The target is a LysM domain-containing protein from Ophiocordyceps australis, or possibly one domain of it.

Target sequence: MRVISFLLGVAALGSAAPSAPKPLATLYTVRNYDGDAFPMYESGKCVDLPTLFSHNIESINLAKGVKCRLYYVPKCVPVDYYNEFTKNETFIDNPVWEAARCYSS

Starting antibody Fv, with heavy and light chains each numbered sequentially: VH: EVKLVESGGGLVQPGGSRKLSCAASGFTVSSYIMAWVRQAPGKGPEWVAFIFPNAKNIYYADTVTGRFTISRENAKNTLYLEMSSLRSEDTAMYYCARSDTKPNKSSIFAYWGQGTSVTVSS VL: DVVMTQTPLSLPVSLGDQASISCRSSQSLVDDEGETYLHWYLQKPGQSPKLLIYKASNRYSGVPDRFSGSGSGTDFTLKISRVEAEDLGVYFCSQSYRFPGTFGGGTKLEIK

Co-folded model of the target and the binder:
């Protein structure tokens, strides 16, 4: 299931989408924010990555002030076993993660 | 049937090196989180190293970082632990272990070999 | 590191007795969803540890129902309702909540 940023599409449709929540971050399966998109909405919530995204995150777009922790094991445990991202990543060479948790500032 | 058989232990002098092997059968090592765990005489076990299905995802306990290397050889379905700069504190029974298959147990190691003994003594 | 403290260090019993083993962690092992990352192993003489209980209270496959685990936060208990000869050995608690995973020092269950 793919989620795509739709700000331009929402403007074209006018009636359906003005309050769509902005994600804290979006995880992508292809470099340069391409391929399938997995948006992260809730601060501090652990989300297990679906099969399509498991070991398959090649780029990350963060909203301002957001950090994301990507965990090697489902359920974000051990809680200190992660790579932390505090800036946008246009290409991740060796994606290795099963779960994610992002934080707003 | 899942089987894990460790080998390569023995007596070694301080500062020496050893390479342990874990021959696996009944599953493909590259599909699971694999680990080495050690147990000193009279003590509880201590996790030493983990290697994930993506073999570049590797973690070591602080007590062995820089001295031990976990790896695997998929063609032989075998896990390895290369140990260098060995100290008396590394004396232990060394086990290899495999994670459980279920998603909610993937960080739980239910399958252990019988172990191979490493003794570091001058 | 999370310190796991087991009591007693040795527990002499007669066959058929109930046995109770305690484990205390230096930090909470409970996540935001209420899951507990505390596990119990039995190591019989000359053998590797075998998983008995995972996530505080779940018996692993093939483990008899005379074994039960309970507890939350930092205090945990393993109970054996009727000790059998095959239950003798050293019991370890273990946590997988924080890296590195750690074990208790063990409780030896032995015949009086």
């Amino acid at each position: 299931m793919r989620v795509i940023s739709f700000l331009l599409g929402v403007a074209a449709l006018g009636s359906a989408a003005p309050s769509a929540p902005k994600p804290l971050a979006t995880l992508y399966t292809v470099r340069n924010y391409d391929g399938d998109a997995f948006p992260m909405y809730e601060s501090g919530k652990c989300v297990d990555l679906p099969t399509l995204f498991s070991h398959n995150i090649e780029s990350i777009n963060l909203a301002k002030g957001v950090k994301c922790r990507l965990y090697y094991v489902p359920k974000c445990v051990p809680v200190d076993y992660y790579n932390e991202f505090t800036k946008n990543e246009t290409f991740i060479d060796n994606p290795v993660w099963e779960a994610a948790r992002c934080y707003s500032s | 049937e899942v089987k894990l058989v460790e080998s390569g232990g023995g007596l070694v002098q301080p500062g020496g090196s050893r390479k342990l092997s874990c021959a696996a059968s009944g599953f493909t090592v590259s599909s699971y989180i694999m680990a080495w765990v050690r147990q000193a005489p009279g003590k509880g076990p201590e996790w030493v190293a983990f290697i994930f299905p993506n073999a570049k995802n590797i973690y070591y306990a602080d007590t062995v970082t820089g001295r031990f290397t976990i790896s695997r050889e998929n063609a032989k379905n075998t896990l390895y632990l290369e140990m260098s700069s060995l100290r008396s504190e590394d004396t232990a029974m060394y086990y290899c272990a495999r994670s459980d298959t279920k998603p909610n147990k993937s960080s739980i190691f239910a399958y252990w070999g019988q172990g191979t003994s490493v003794t570091v003594s001058s | 590191d999370v310190v796991m403290t087991q009591t007693p260090l040795s527990l002499p019993v007669s066959l058929g007795d109930q046995a109770s083993i305690s484990c205390r962690s230096s930090q909470s092992l409970v996540d935001d969803e209420g899951e507990t990352y505390l596990h119990w192993y039995l190591q019989k003489p000359g053998q590797s540890p075998k998983l008995l209980i995972y996530k505080a209270s779940n018996r692993y496959s093939g483990v008899p129902d005379r074994f039960s685990g309970s507890g939350s936060g930092t205090d945990f208990t393993l109970k054996i309702s009727r000790v059998e000869a095959e239950d003798l050995g050293v019991y370890f608690c273990s946590q997988s909540y924080r890296f590195p995973g750690t074990f208790g020092g063990g409780t030896k269950l032995e015949i009086k």

All structures and binding outcomes here are computer predictions, not measurements.

Round 1 makes the substitution light R98T in CDR-L3, where the arginine lies against target Val79 and Asp80. The variant is predicted to bind more weakly than the start, and the model cannot place it reliably. Threonine probably lacks the reach, and perhaps the positive charge, that suits this acidic spot.

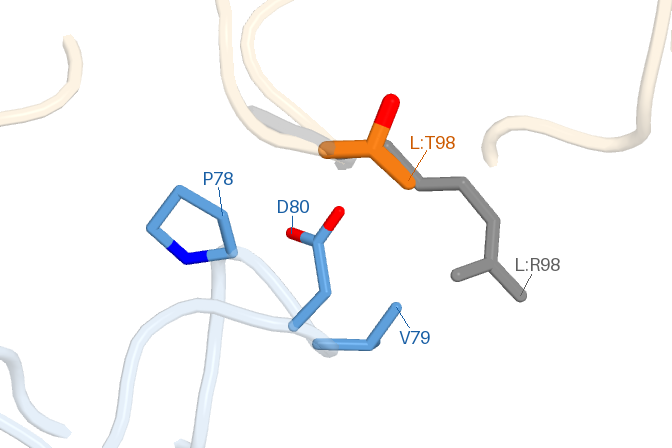
Light R98T beside target Pro78, Val79 and Asp80, with the old side chain gray, the new one orange and the target blue. Each close-up shows one of several predicted models, with close polar atoms joined by dashes; the description keeps to bonds found in a majority of the models.

Round 2 tries heavy S107N + light S96T. The heavy serine grazes target Val73, and the light serine target Val77 and Pro78. This pair ranks higher and becomes the running best. Heavy Asn107 now also brushes target Val77, light Thr96 keeps the same faint contacts, and heavy Asn57 eases off target Val96. Slightly larger side chains may fill space better, though the contacts explain little.

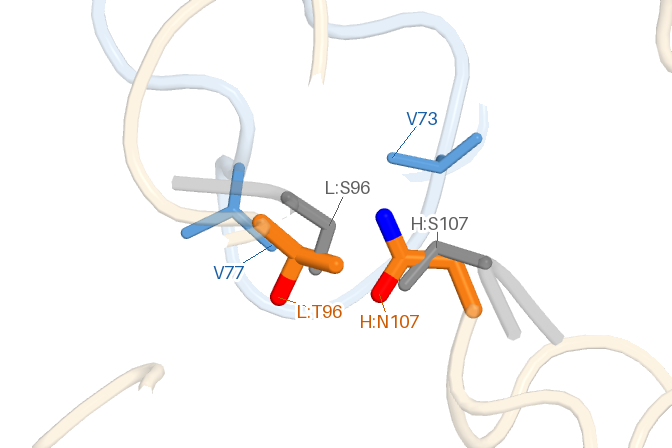
Heavy S107N + light S96T with target Val73 and Val77.

Round 3 pairs heavy N57Y + light F99I. Heavy Asn57 only skims target Tyr72 and Val96, while light Phe99 rests on target Pro78 and Tyr81 and has a backbone hydrogen bond to target Asp80. Predicted binding is far weaker, with no dependable pose. Either the bulky tyrosine or the beta-branched isoleucine could fit badly.

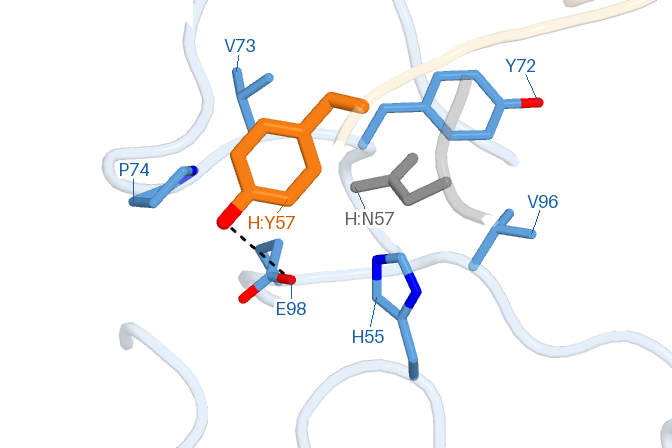
Heavy N57Y amid target His55, Tyr72, Val73, Pro74, Val96 and Glu98.

Round 4 combines heavy N54L + heavy N104T + light E33I. Neither asparagine has a stable contact, and the glutamate just reaches target Lys45 and Cys46. The result is a poorer predicted binder. The pose moves and heavy Phe52 leaves target Tyr72; of the new residues, only heavy Leu54 touches the target, faintly, at His55. The shift may cost more than that contact returns.

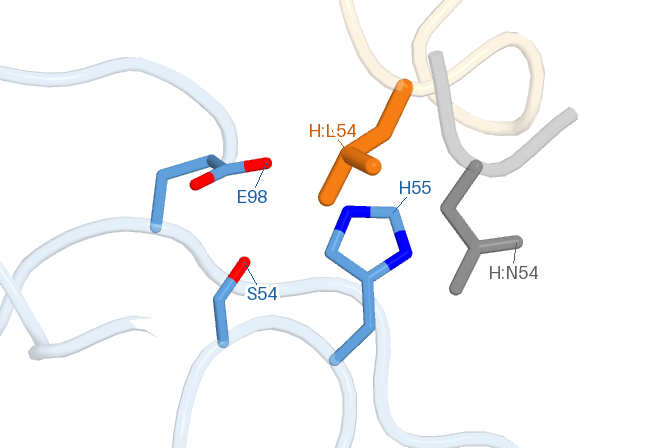
Heavy N54L near target Ser54, His55 and Glu98.

In round 5, heavy N57Y + light T96S replaces an asparagine that skims target Tyr72 and Val96 and a threonine that grazes target Val77 and Pro78. The variant ranks far lower and finds no trustworthy placement. Since the start accommodates light Ser96, suspicion falls on heavy Tyr57, shared with round 3 and possibly too large.

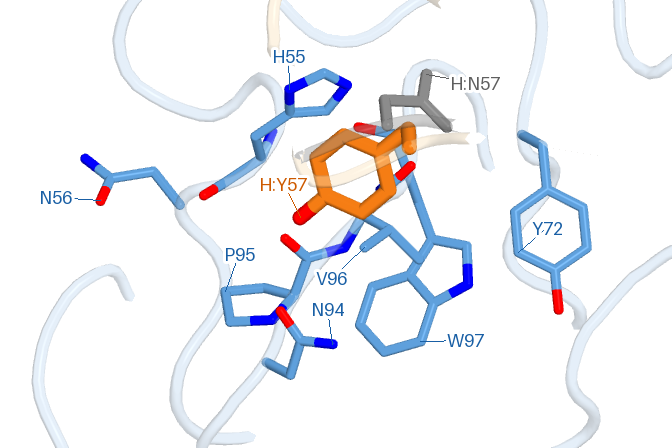
Heavy N57Y, laid onto the earlier design's pose, near target His55, Tyr72 and Asn94 through Trp97.

Round 6 tests heavy K56R + light F99Y. The lysine has no regular partner, while the phenylalanine sits on target Pro78 and Tyr81. By the model, binding is much less likely, and the pose is unresolved. Tyrosine's hydroxyl may be unwelcome on this nonpolar patch, although the arginine cannot be cleared.

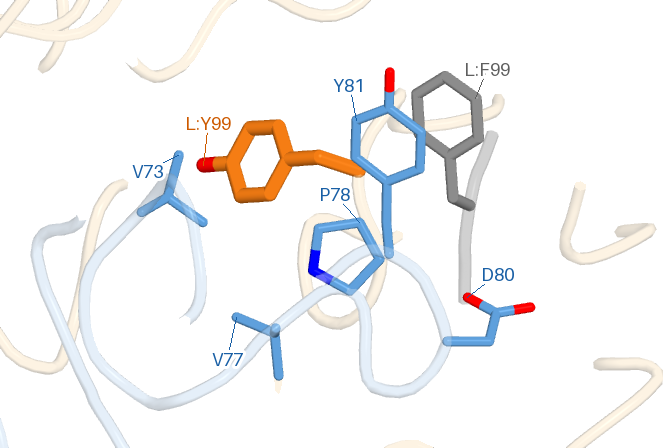
Light F99Y, laid onto the earlier design's pose, with target Val73, Val77, Pro78, Asp80 and Tyr81.

Round 7 makes heavy N57H alone, at the CDR-H2 asparagine that skims target Tyr72 and Val96. It is predicted to bind more tightly and becomes the running best. The histidine packs against target Tyr72, Tyr81 and Val96 and hydrogen-bonds to Tyr81, while heavy Ser106 settles on target Pro74. A compact polar ring seems to offer more surface than asparagine without tyrosine's length.

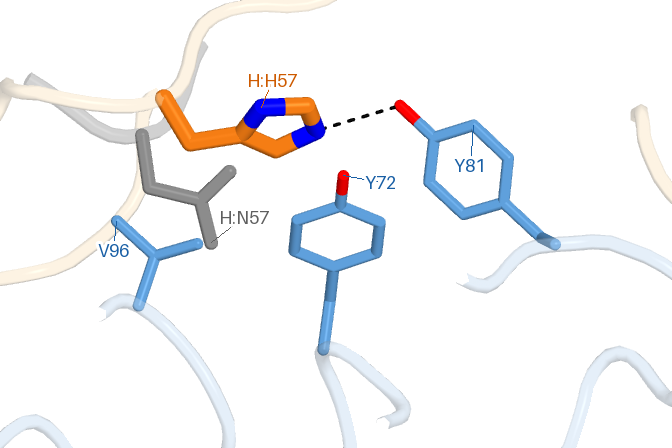
Heavy N57H with target Tyr72, Tyr81 and Val96, the old binder laid onto the new pose.

Round 8 changes three aromatics through light Y37F + light Y97G + light F99L. Light Tyr37 leans on target Val77, light Tyr97 packs and pairs backbones with target Val79, and light Phe99 covers target Pro78 and Tyr81. The design ranks far lower, without a credible pose. Glycine removes a ring and may loosen the backbone pairing, but all three substitutions are suspects.

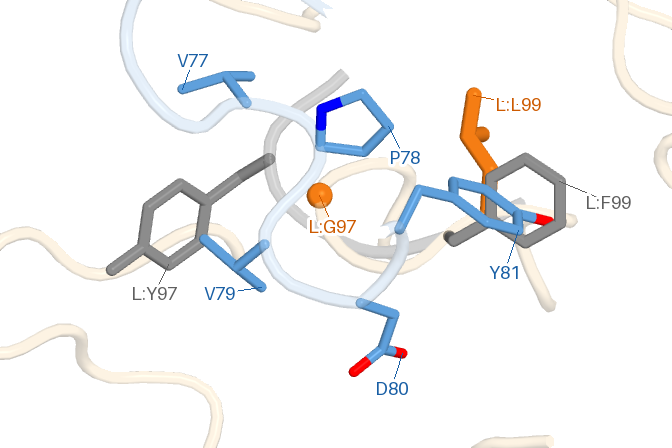
Light Y97G + light F99L along target Val77, Pro78, Val79, Asp80 and Tyr81.

Round 9 brings heavy N54S + heavy K56Y + light F99M. Heavy Asn54 now rests on target His55, heavy Lys56 on target Asn94, and light Phe99 on target Pro78 and Tyr81. Weaker binding is predicted. Light Met99 preserves the phenylalanine's contacts and heavy Phe52 gains target Tyr81, but heavy Ser54 hardly reaches target His55 and heavy Tyr56 holds nothing steadily. The loss therefore probably lies in CDR-H2.

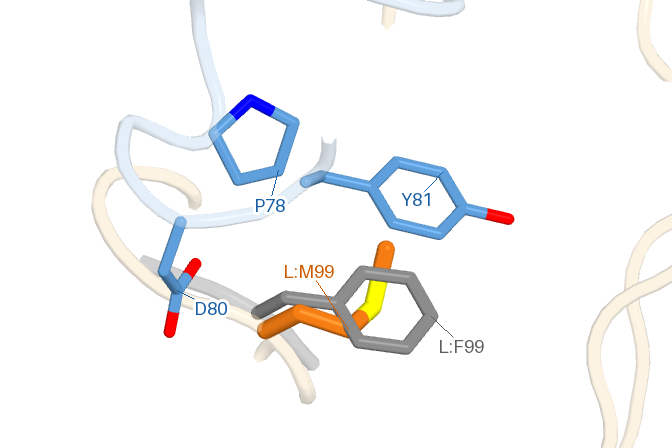
Light F99M against target Pro78, Asp80 and Tyr81.

Round 10 applies heavy P103K + light Y97F + light F99M. The CDR-H3 proline brushes target Asp48 and Lys75, light Tyr97 holds target Val79, and light Phe99 holds target Pro78, Asp80 and Tyr81. This better predicted binder takes over as the running best. Heavy Lys103 packs on target Pro74, and both light positions keep their packing and backbone hydrogen bonds. Heavy Asn54 and Tyr59 gain target Val96 and Tyr81 respectively. The lysine's reach may help, though this round cannot divide the credit.

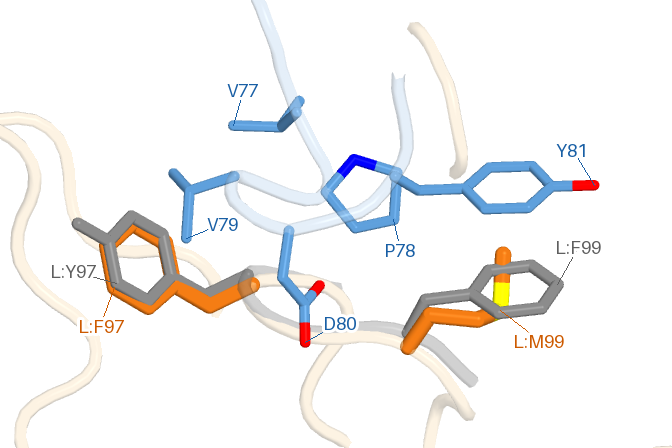
Light Y97F + light F99M along target Val77, Pro78, Val79, Asp80 and Tyr81.

Round 11 is heavy K56Q + light Y37D, replacing side chains that lie on target Asn94 and Val77 respectively. The model finds this variant far less likely to bind and settles on no reliable pose. A short, charged aspartate is plausibly a poor cover for valine, and losing the lysine may add to the cost.

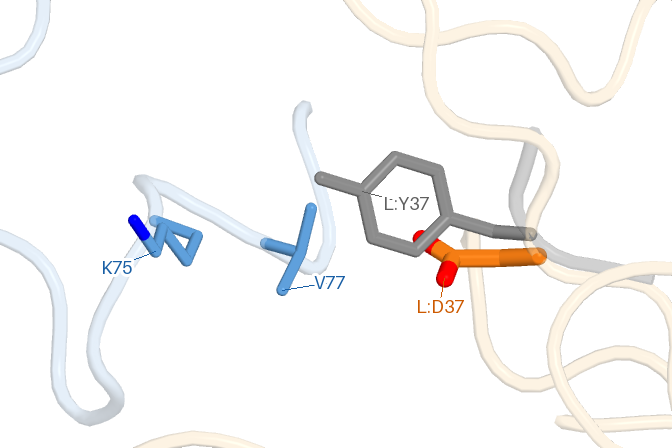
Light Y37D near target Lys75 and Val77.

Round 12 introduces heavy S106F + light E35I. The serine rests on target Pro74, and the glutamate has no lasting contact. The pair ranks higher and is carried forward. Heavy Phe106 makes no stable contact, but light Ile35 packs on target Lys75, presumably along its hydrocarbon stem. Heavy Asn54 gains a hydrogen bond to target Asn94, while heavy His57 loses its packing on target Tyr81. The gain may come from the isoleucine or from this resettling.

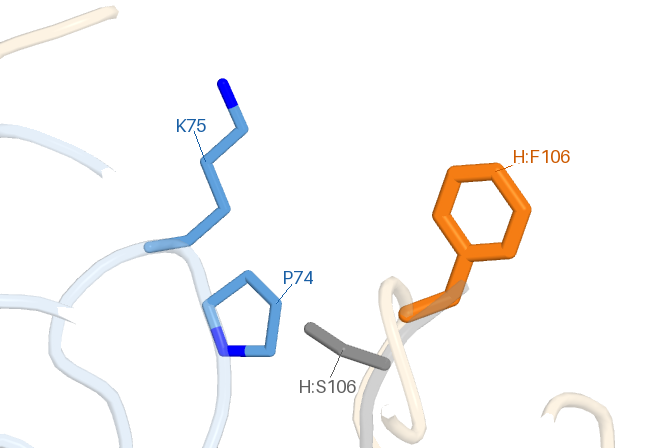
Heavy S106F near target Pro74 and Lys75.

Round 13 makes the reversion heavy K103P. In the running best, this lysine packs on target Pro74 and Glu98 and forms a salt bridge with the latter. The variant is predicted to bind far more weakly. Proline merely grazes target Pro74, and new packing of heavy Phe52 and His57 on target Tyr81 does not compensate. This lone substitution shows that the lysine matters here, probably for both length and charge.

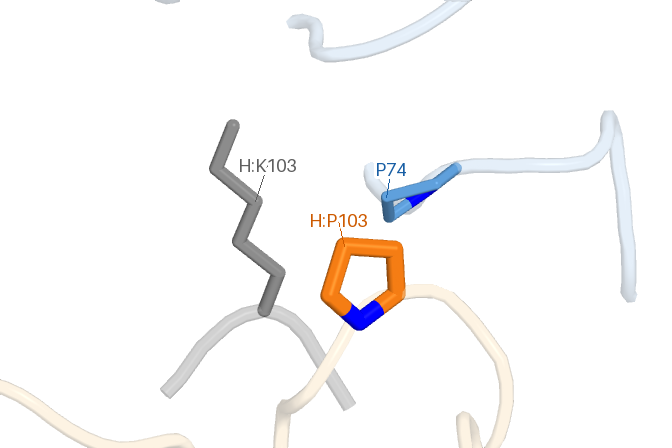
Heavy K103P beside target Pro74, the old binder laid onto the new pose.

Round 14 tries heavy N107G + heavy I108V + light F97Y. The asparagine brushes target Val77 and Pro78, the isoleucine has no steady partner, and the phenylalanine covers target Val77 and Val79. A much poorer predicted binder results. Light Tyr97 retains the contacts, but neither new heavy residue holds the target. Heavy Phe52 trades target Tyr72 for Val73, and heavy Asn54 releases target Asn94 and Val96, despite added packing by heavy His57 and Phe106. Glycine may loosen CDR-H3 and unsettle its neighbors.

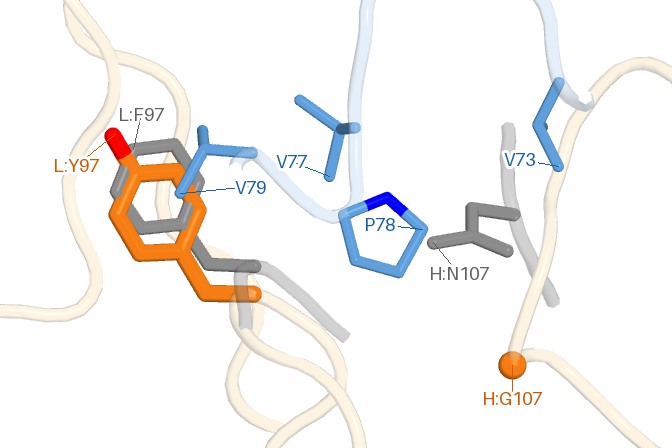
Light F97Y + heavy N107G with target Val73, Val77, Pro78 and Val79.

Round 15 joins heavy S30K + light F97Y. The CDR-H1 serine makes no consistent contact, and the phenylalanine covers target Val77 and Val79. The variant ranks lower. Heavy Lys30 finds no partner and light Tyr97 keeps the old contacts, but heavy Asn54 again leaves target Asn94 and Val96, now hydrogen-bonding to target His55. The shared tyrosine may shift the fit, though it is never tested alone.

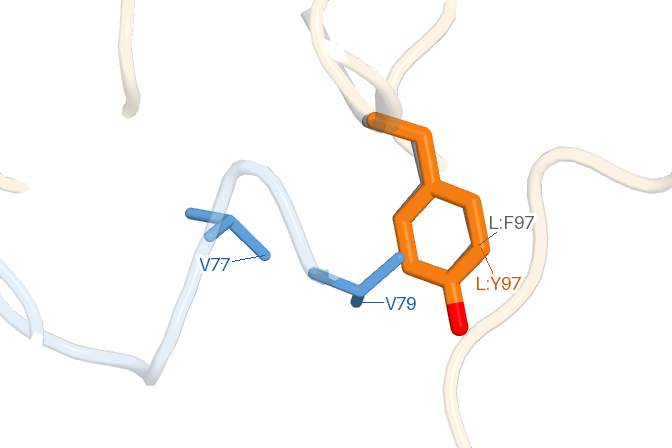
Light F97Y against target Val77 and Val79.

The best design overall is that of round 12, which ranks far higher than the start and has a confidently predicted interface. It carries heavy N57H + P103K + S106F + S107N and light E35I + S96T + Y97F + F99M.

Final sequence: VH: EVKLVESGGGLVQPGGSRKLSCAASGFTVSSYIMAWVRQAPGKGPEWVAFIFPNAKHIYYADTVTGRFTISRENAKNTLYLEMSSLRSEDTAMYYCARSDTKKNKFNIFAYWGQGTSVTVSS VL: DVVMTQTPLSLPVSLGDQASISCRSSQSLVDDEGITYLHWYLQKPGQSPKLLIYKASNRYSGVPDRFSGSGSGTDFTLKISRVEAEDLGVYFCSQTFRMPGTFGGGTKLEIK

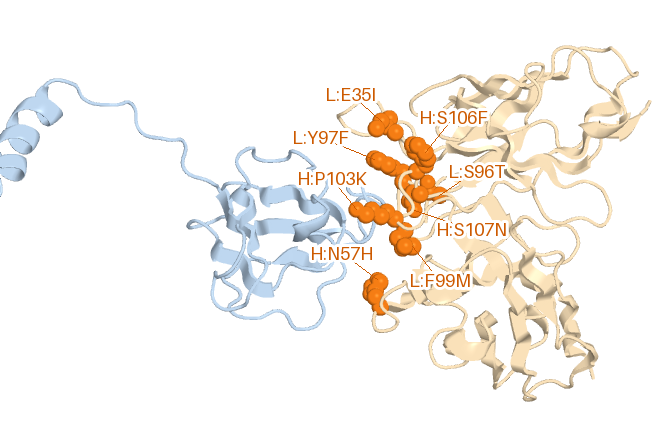
The final complex, target pale blue and binder pale orange, with side chains that differ from the start as orange spheres.

The predictions favor a light chain that covers target Lys75 and Val77 through Tyr81. That means nonpolar Ile35, aromatic Tyr37 and Phe97, long, basic Arg98, and methionine or phenylalanine at 99, with backbone hydrogen bonds to target Val79 and Asp80. Light Asp32 adds a salt bridge to target Arg101. On the heavy chain, the clearest preferences are a compact polar ring, His57, between target Tyr72 and Tyr81, and a long cation, Lys103, reaching target Pro74 and Glu98. Heavy Phe52 and Tyr59 supply rings for the same two target tyrosines, while heavy Asn54 and Lys56 meet target Asn94.

Single substitutions argue against threonine at light 98 and proline at heavy 103. Combined ones, less conclusively, warn against tyrosine at heavy 57, replacing heavy Asn54 or Lys56, aspartate at light 37, glycine at light 97 or heavy 107, and isoleucine, leucine or tyrosine at light 99.